Researcher: The target is a DUF1841 family protein from Pelagicoccus enzymogenes: MEENPRAKAAILEAVREQISSPESPYVGEHYKRLLDSGHDEQEVLELLGSVLAAEMWEISVQGRAFNEAQYIDRLAQLPDTSWMDEA

The starting nanobody, numbered sequentially along its chain, is: QVQLQESGGGLVQAGGSLRLSCAASGSISSIFPMGWYRQAPGKQRELVAHSDIYGNTNYADSVKGRFTISRDNAKNTVYLQMNSLKPEDTAVYYCNAVILLLGGKFENYWGQGTQVTVSS

The predicted pose of the binder on its target:
Amino acid sequence: MEENPRAKAAILEAVREQISSPESPYVGEHYKRLLDSGHDEQEVLELLGSVLAAEMWEISVQGRAFNEAQYIDRLAQLPDTSWMDEA
Amino acid sequence: QVQLQESGGGLVQAGGSLRLSCAASGSISSIFPMGWYRQAPGKQRELVAHSDIYGNTNYADSVKGRFTISRDNAKNTVYLQMNSLKPEDTAVYYCNAVILLLGGKFENYWGQGTQVTVSS
Repeated sequence: MEENPRAKAAILEAVREQISSPESPYVGEHYKRLLDSGHDEQEVLELLGSVLAAEMWEISVQGRAFNEAQYIDRLAQLPDTSWMDEA
Repeated sequence: QVQLQESGGGLVQAGGSLRLSCAASGSISSIFPMGWYRQAPGKQRELVAHSDIYGNTNYADSVKGRFTISRDNAKNTVYLQMNSLKPEDTAVYYCNAVILLLGGKFENYWGQGTQVTVSS
């Protein structure tokens, strides 16, 4: 993931919106799970942000709709991000 | 609500240049992916160029080296500089943006399209 402070801040803000939204309760659930397993909050937000960023990239590049099932599956795999290497 | 407005299309001679603009308005982050697709008659819509929220760019092989995507975050506007135009670049060019809605869902937005015609 490229180090762009403005883009990173925007991704983290979007993650916080998902954590608090009743439309994406699974994000908040994995946020709590990762904190409870011993990751600090910054690590957790960055892990969640990587899944969010990947989905946005794929939607834009492929012109596809949001794939909620895949998004949930990728979140459930965290902190494992090996699925990113499949591109 | 997000709205996308394209401009800059037209008729140009082969070898010429055009610059397309797409301005996004509404309640949007200044950092969200935007790009250009095109569709020629009888063909499928194809990705031309894309700029993601990290500033990375991606181009179709057929336009690499000739087209340049750029972005003005202060105006929420993306540009497509098209140089060395060829008749096969003739198409309707569509602006696209991907947005995270307040409900936590992602959505594509599309402009109405702008015609580019390259005459030989």

Modeller: All structures and binding effects here are computed predictions, not laboratory measurements.

Researcher: The first design has Y54R and N108D. Tyr54 in CDR2 contacts target Met1, Asn4 and Ala7; Asn108 in CDR3 meets target Ile59 and hydrogen-bonds to Arg64's backbone. Does it retain, exceed or fall short of the starting binding?

Modeller: It is predicted to fall far short, with no reliable placement on the target. Either new charge could be responsible.

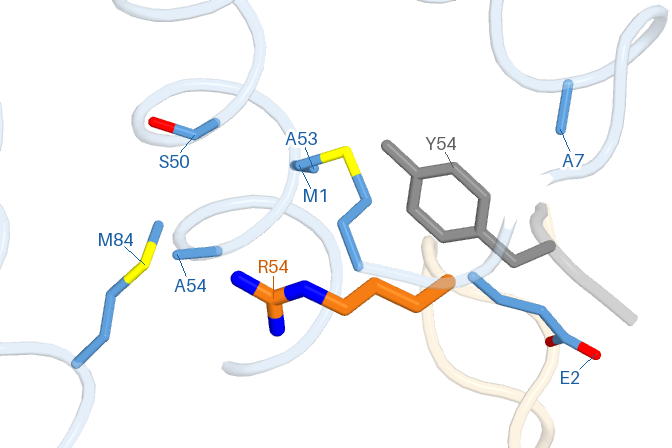
Y54R is overlaid on the earlier pose near target Met1 and Ala7, with the old side chain gray, the new orange and target residues blue. Only one of the repeated predictions is pictured each time, with dashes for its possible hydrogen bonds; a bond that most other predictions lack is treated as absent in the text.

Researcher: Binder Asp52 rests against target Trp57, and Phe106 against target Leu52, Glu55, Met56, Ile59, Phe66 and Tyr71. Do D52N and F106H compromise recognition?

Modeller: Yes, severely, in the prediction, and the pose is uncertain. Polar histidine may suit that greasy pocket poorly, though D52N could contribute.

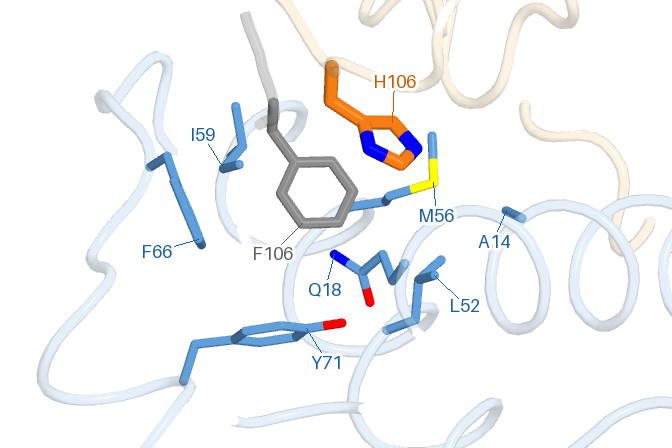
F106H is overlaid on the earlier pose among target Leu52, Met56, Ile59 and Phe66.

Researcher: D52S changes that same aspartate, alongside G103S in CDR3, where the glycine backbone hydrogen-bonds to target Ser21. Which binds more tightly, this or the starting design?

Modeller: The starting design is predicted to. The variant has no trustworthy pose, so contacts cannot explain the loss.

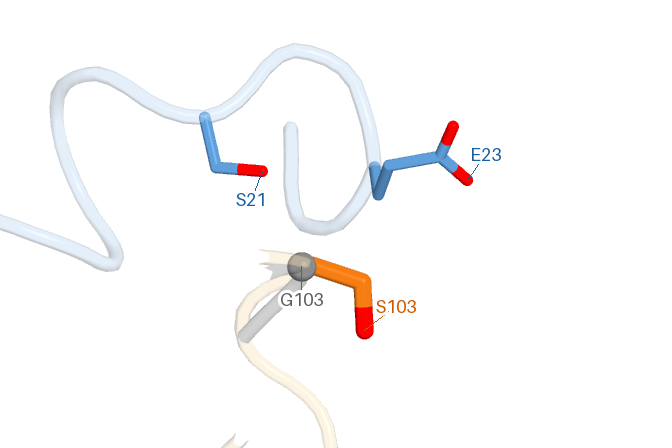
G103S is shown near target Ser21 and Glu23.

Researcher: How does F106S alone, at that pocket-filling phenylalanine, compare?

Modeller: It is predicted to bind far more weakly, without a dependable pose. Serine probably leaves the hydrophobic pocket empty.

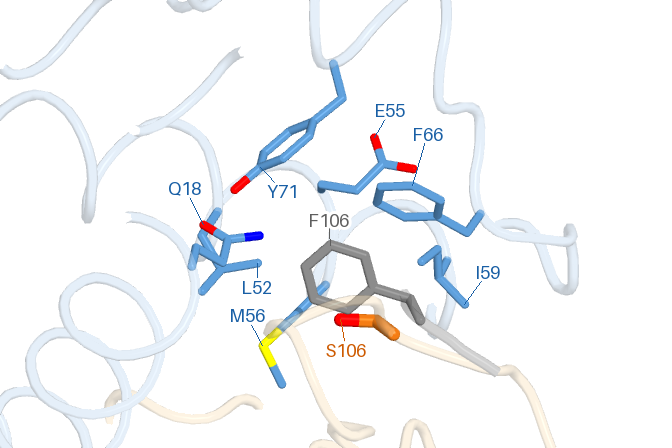
F106S is shown with target Leu52, Met56, Ile59, Phe66 and Tyr71.

Researcher: In CDR3, Asn96 grazes target Ser60 and Leu100 touches target Ala14. If I introduce N96T and L100M, does binding go down?

Modeller: No, predicted binding goes up, making this the current lead. Thr96 has no consistent target contact, while Met100 touches Ala14 and Glu17. Either mutation could be helping.

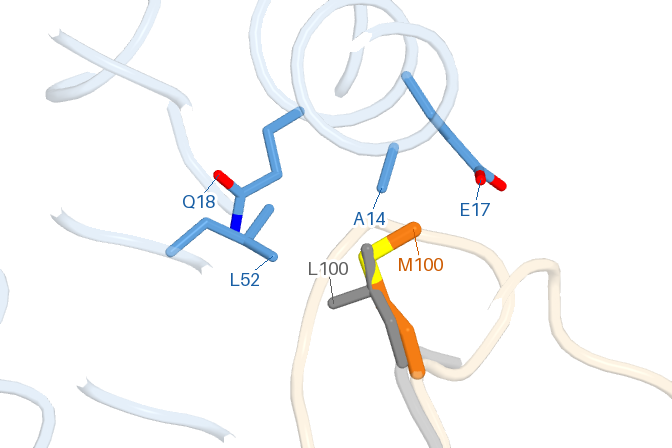
L100M is shown with target Ala14, Glu17, Gln18 and Leu52.

Researcher: M100L restores leucine at that spot and keeps Thr96. How is the favourability of binding affected?

Modeller: It goes down in the prediction, so Met100 stays. Leucine touches the same target residues, leaving the difference unexplained, though unbranched methionine may fit more easily.

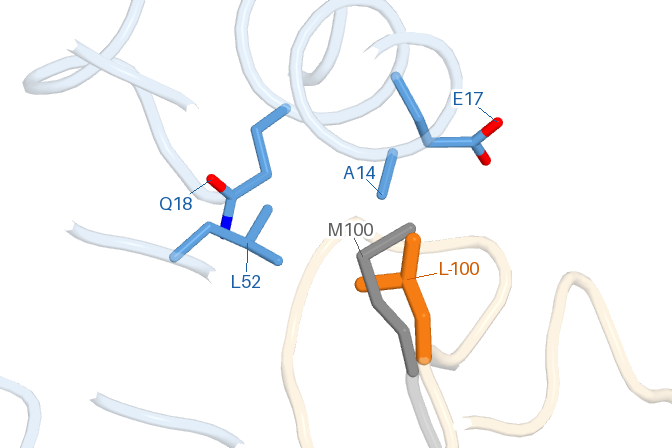
M100L is shown beside target Ala14 and Glu17.

Researcher: Next come D52L, beside target Trp57, and V98Y, whose CDR3 valine sits against target Met56, Ile59 and Ser60. Do they match the current lead?

Modeller: They are predicted to fall far short, with no credible pose. Tyrosine may crowd the target helix, but losing Asp52 could also matter.

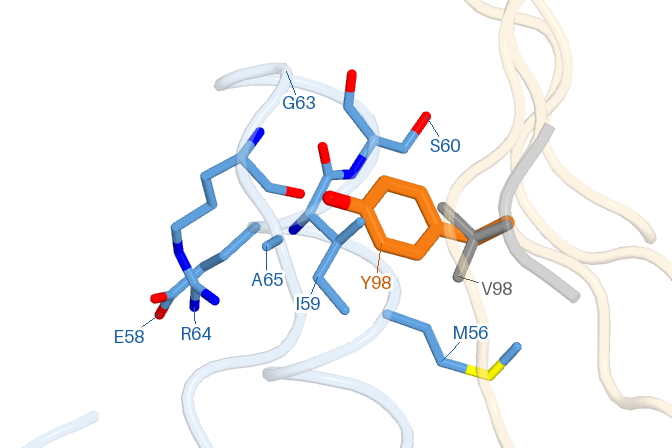
V98Y is overlaid on the earlier pose near target Met56, Ile59 and Ser60.

Researcher: Lys105 in CDR3 forms a salt bridge with target Glu68 and hydrogen bonds with Tyr26 and Glu23's backbone. Does K105Y compromise recognition?

Modeller: No, predicted recognition improves, and this becomes the current lead. Tyr105 only brushes target Phe66. However, binder Met100 trades target Glu17 for Leu52, and binder Glu107 gains target Ala65 and a hydrogen bond to Phe66's backbone. The loop may settle better, outweighing the lost polar contacts.

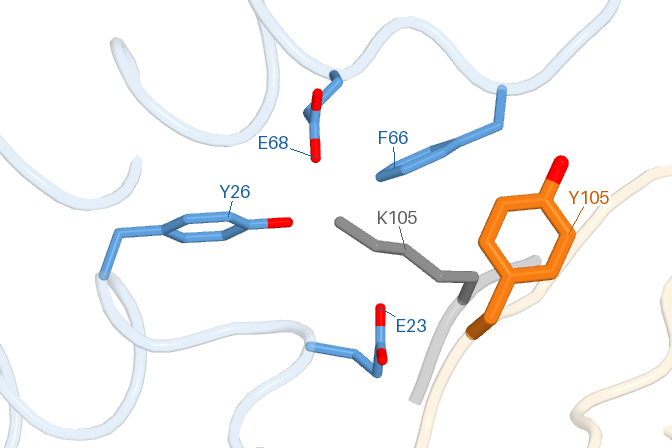
K105Y is shown with target Glu23, Tyr26, Phe66 and Glu68.

Researcher: P33N replaces a CDR1 proline touching target Met56 and Ser60, and F106M changes the pocket phenylalanine. Which binds more tightly, this or the current lead?

Modeller: The current lead, by prediction. Asn33 adds hydrogen bonds to both target residues, but Met106 misses target Ile59, and binder Glu107 loses its contacts. Poorer pocket filling is plausible, though neither mutation is isolated.

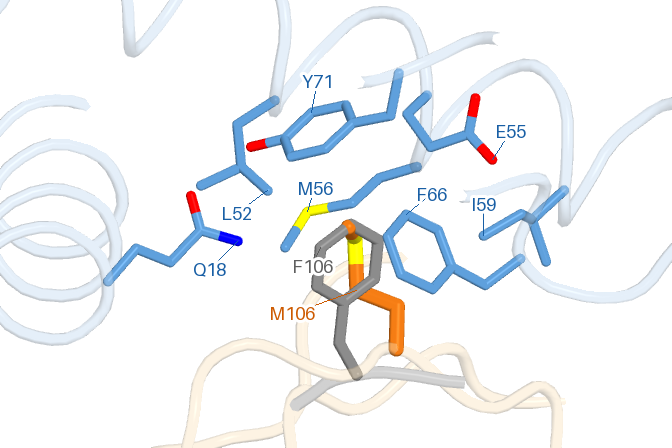
F106M is shown among target Leu52, Met56, Ile59 and Phe66.

Researcher: Binder Phe32 covers target Ala10, Ile11, Ala14 and Met56, and binder Ile53 touches target Ala7 and Ile11. How does a design with F32I and I53W bind?

Modeller: Far more weakly than the current lead, as modelled. Trp53 additionally reaches target Asn4, Ala53 and Met56, but Ile32 has no lasting contact. Extra bulk nearby apparently cannot replace the phenylalanine, and may itself disturb the fit.

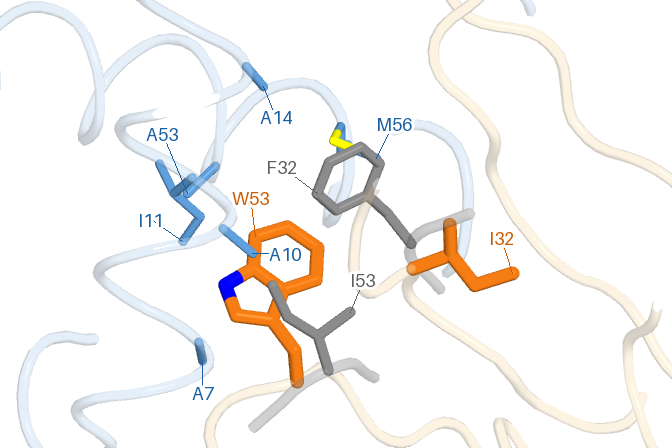
I53W and F32I are shown with target Ala7, Ala10, Ile11, Ala14 and Met56.

Researcher: Binder Ser30 has no stable contact, while His50 in CDR2 touches target Trp57, Ser60 and Val61, hydrogen-bonding to Ser60. With S30D and H50N, does binding drop?

Modeller: No, it is predicted to rise, and both enter the current lead. Asp30 skims target Ala10. Asn50 loses Val61 but keeps Trp57 and the Ser60 bond, so a smaller polar residue seems sufficient. The contacts don't explain the gain.

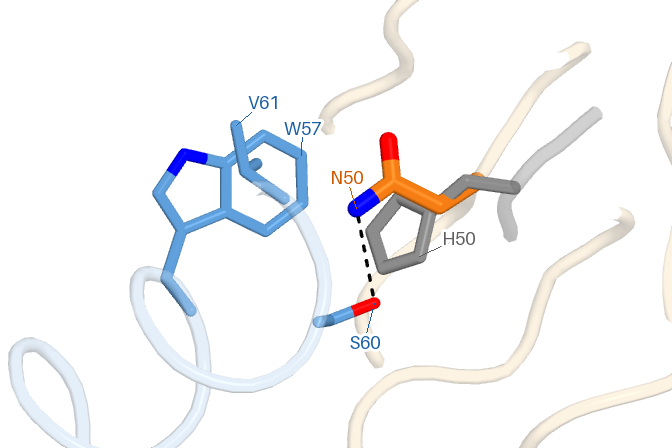
H50N is shown with target Trp57, Ser60 and Val61.

Researcher: What do D30R and I53T do to the favourability of binding? That aspartate skims target Ala10, and the isoleucine meets target Ala7 and Ile11.

Modeller: Predicted favourability goes down. Arg30 reaches target Glu13 without a salt bridge, and Thr53 keeps only Ala7. Losing hydrophobic contact with Ile11 may contribute.

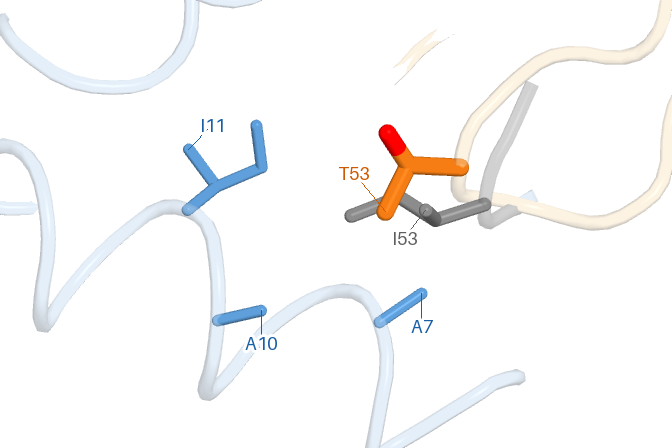
I53T is shown with target Ala7, Ala10 and Ile11.

Researcher: F32Y adds a hydroxyl to the ring over target Ala10, Ile11, Ala14 and Met56, and L102H replaces a CDR3 leucine grazing target Glu17. Is binding retained, exceeded or reduced?

Modeller: It is predicted to be reduced. His102 still grazes Glu17, while Tyr32 keeps only Met56. The hydroxyl may be unwelcome on this nonpolar patch, although histidine could share the blame.

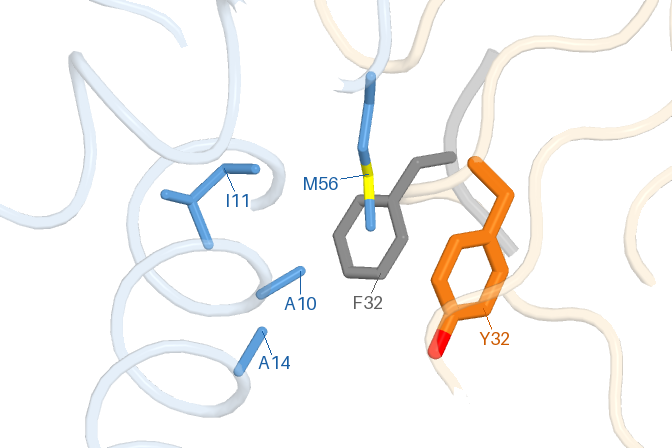
F32Y is shown with target Ala10, Ile11, Ala14 and Met56.

Researcher: Does recognition suffer with F32M on that same patch, plus T96N, whose threonine sits clear of the target?

Modeller: Yes, predicted recognition suffers greatly. Met32 just brushes target Met56, and Asn96 just brushes target Ser60. Binder Ile31 takes up contacts with the patch, apparently without compensating.

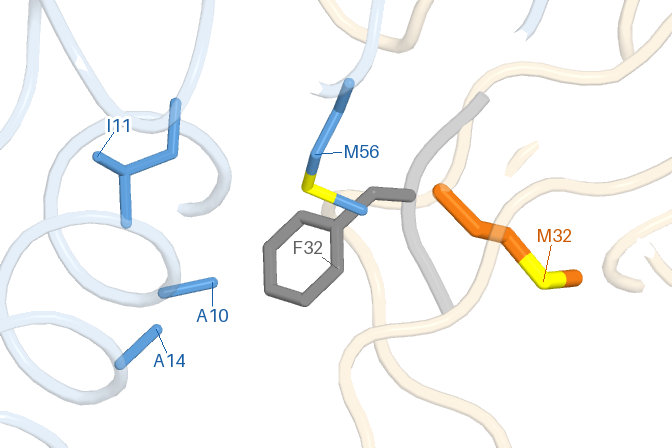
F32M is shown with target Ala10, Ile11, Ala14 and Met56.

Researcher: Take I53P, beside target Ala7 and Ile11, with G103L, where the glycine backbone now hydrogen-bonds to target Glu17 and Ser21. Which binds more tightly, this or the current lead?

Modeller: The current lead is expected to. Pro53 loses both contacts, making only a backbone bond to target Asn4. Leu103 keeps its bonds and adds target Glu23, but binder Met100 loses target Gln18 and Leu52. Either loop's packing could be the cause.

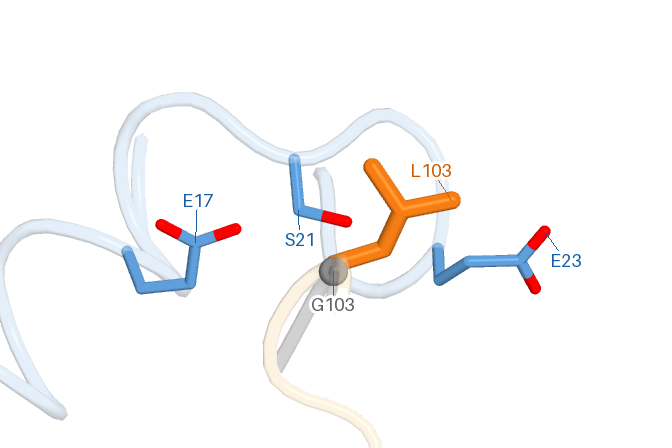
G103L is shown with target Glu17, Ser21 and Glu23.

Researcher: How does G103L bind when paired with M100L, whose methionine touches target Ala14, Gln18 and Leu52?

Modeller: It is predicted to bind far more weakly than the current lead. Leu100 keeps only Ala14, Leu103 loses the Glu17 bond, and binder Glu107 disengages. Together they probably unsettle CDR3.

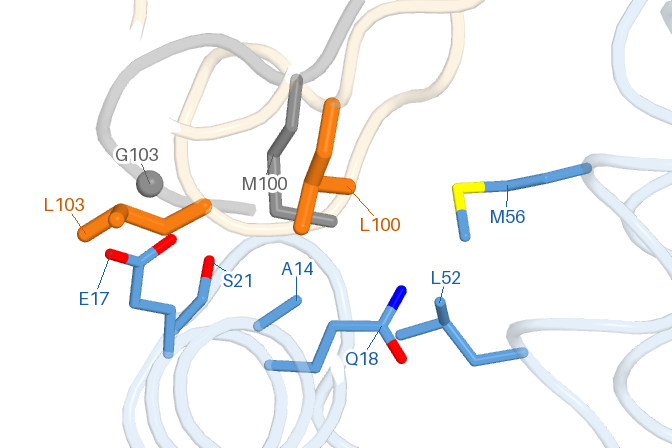
M100L and G103L are shown with target Ala14, Glu17, Gln18, Ser21 and Leu52.

Researcher: If I introduce F32M alone, over target Ala10, Ile11, Ala14 and Met56, does binding go down?

Modeller: Yes, predicted binding drops. Met32 again only skims Met56, suggesting the patch needs a flat, nonpolar ring. The loss is smaller than with T96N included, so Thr96 seems to help indirectly, perhaps by supporting the base of CDR3.

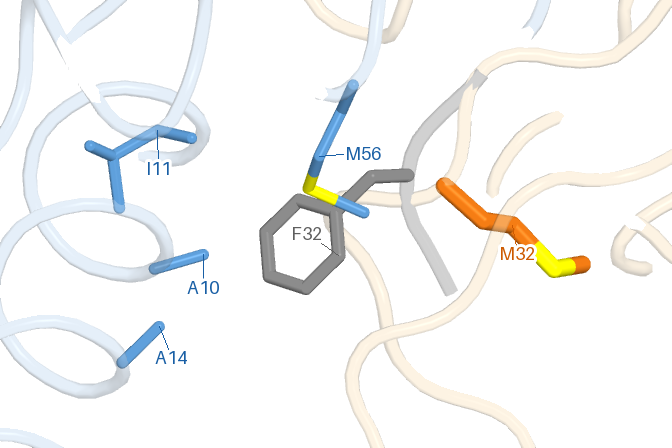
F32M alone is shown with target Ala10, Ile11, Ala14 and Met56.

Researcher: Which design is best overall?

Modeller: The one carrying S30D, H50N, N96T, L100M and K105Y, predicted to bind far better than the start, with a confidently modelled interface: QVQLQESGGGLVQAGGSLRLSCAASGSISDIFPMGWYRQAPGKQRELVANSDIYGNTNYADSVKGRFTISRDNAKNTVYLQMNSLKPEDTAVYYCTAVIMLLGGYFENYWGQGTQVTVSS

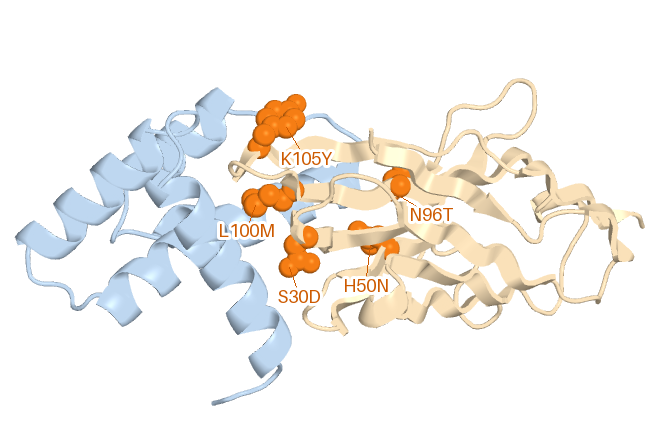
The final complex is shown with the target pale blue, the binder pale orange and the changed side chains as orange spheres.

Researcher: What does this target want from a binder?

Modeller: The predictions favor two phenylalanines: Phe106 in the pocket lined by target Leu52, Met56, Ile59, Phe66 and Tyr71, and Phe32 over target Ala10, Ile11, Ala14 and Met56. They also favor flexible Met100 reaching target Leu52, Thr96 at the base of CDR3, and tyrosine over lysine at 105, despite the lost salt bridge.

Around these, the best design keeps hydrophobic Ile53 and Tyr54 against target Ala7 and Ile11, compact Val98 by target Ile59, and Asp52 by target Trp57. Binder Asn50 hydrogen-bonds to target Ser60, Tyr37 to the backbone around it, and Gly103 and Gly104 to target Glu17, Gln18 and Ser21.

The predictions discourage smaller or more polar replacements for either phenylalanine, and leucine at 100. Designs changing Asp52, Ile53 or Gly103 also fare worse, though always alongside another mutation, so those preferences are less certain.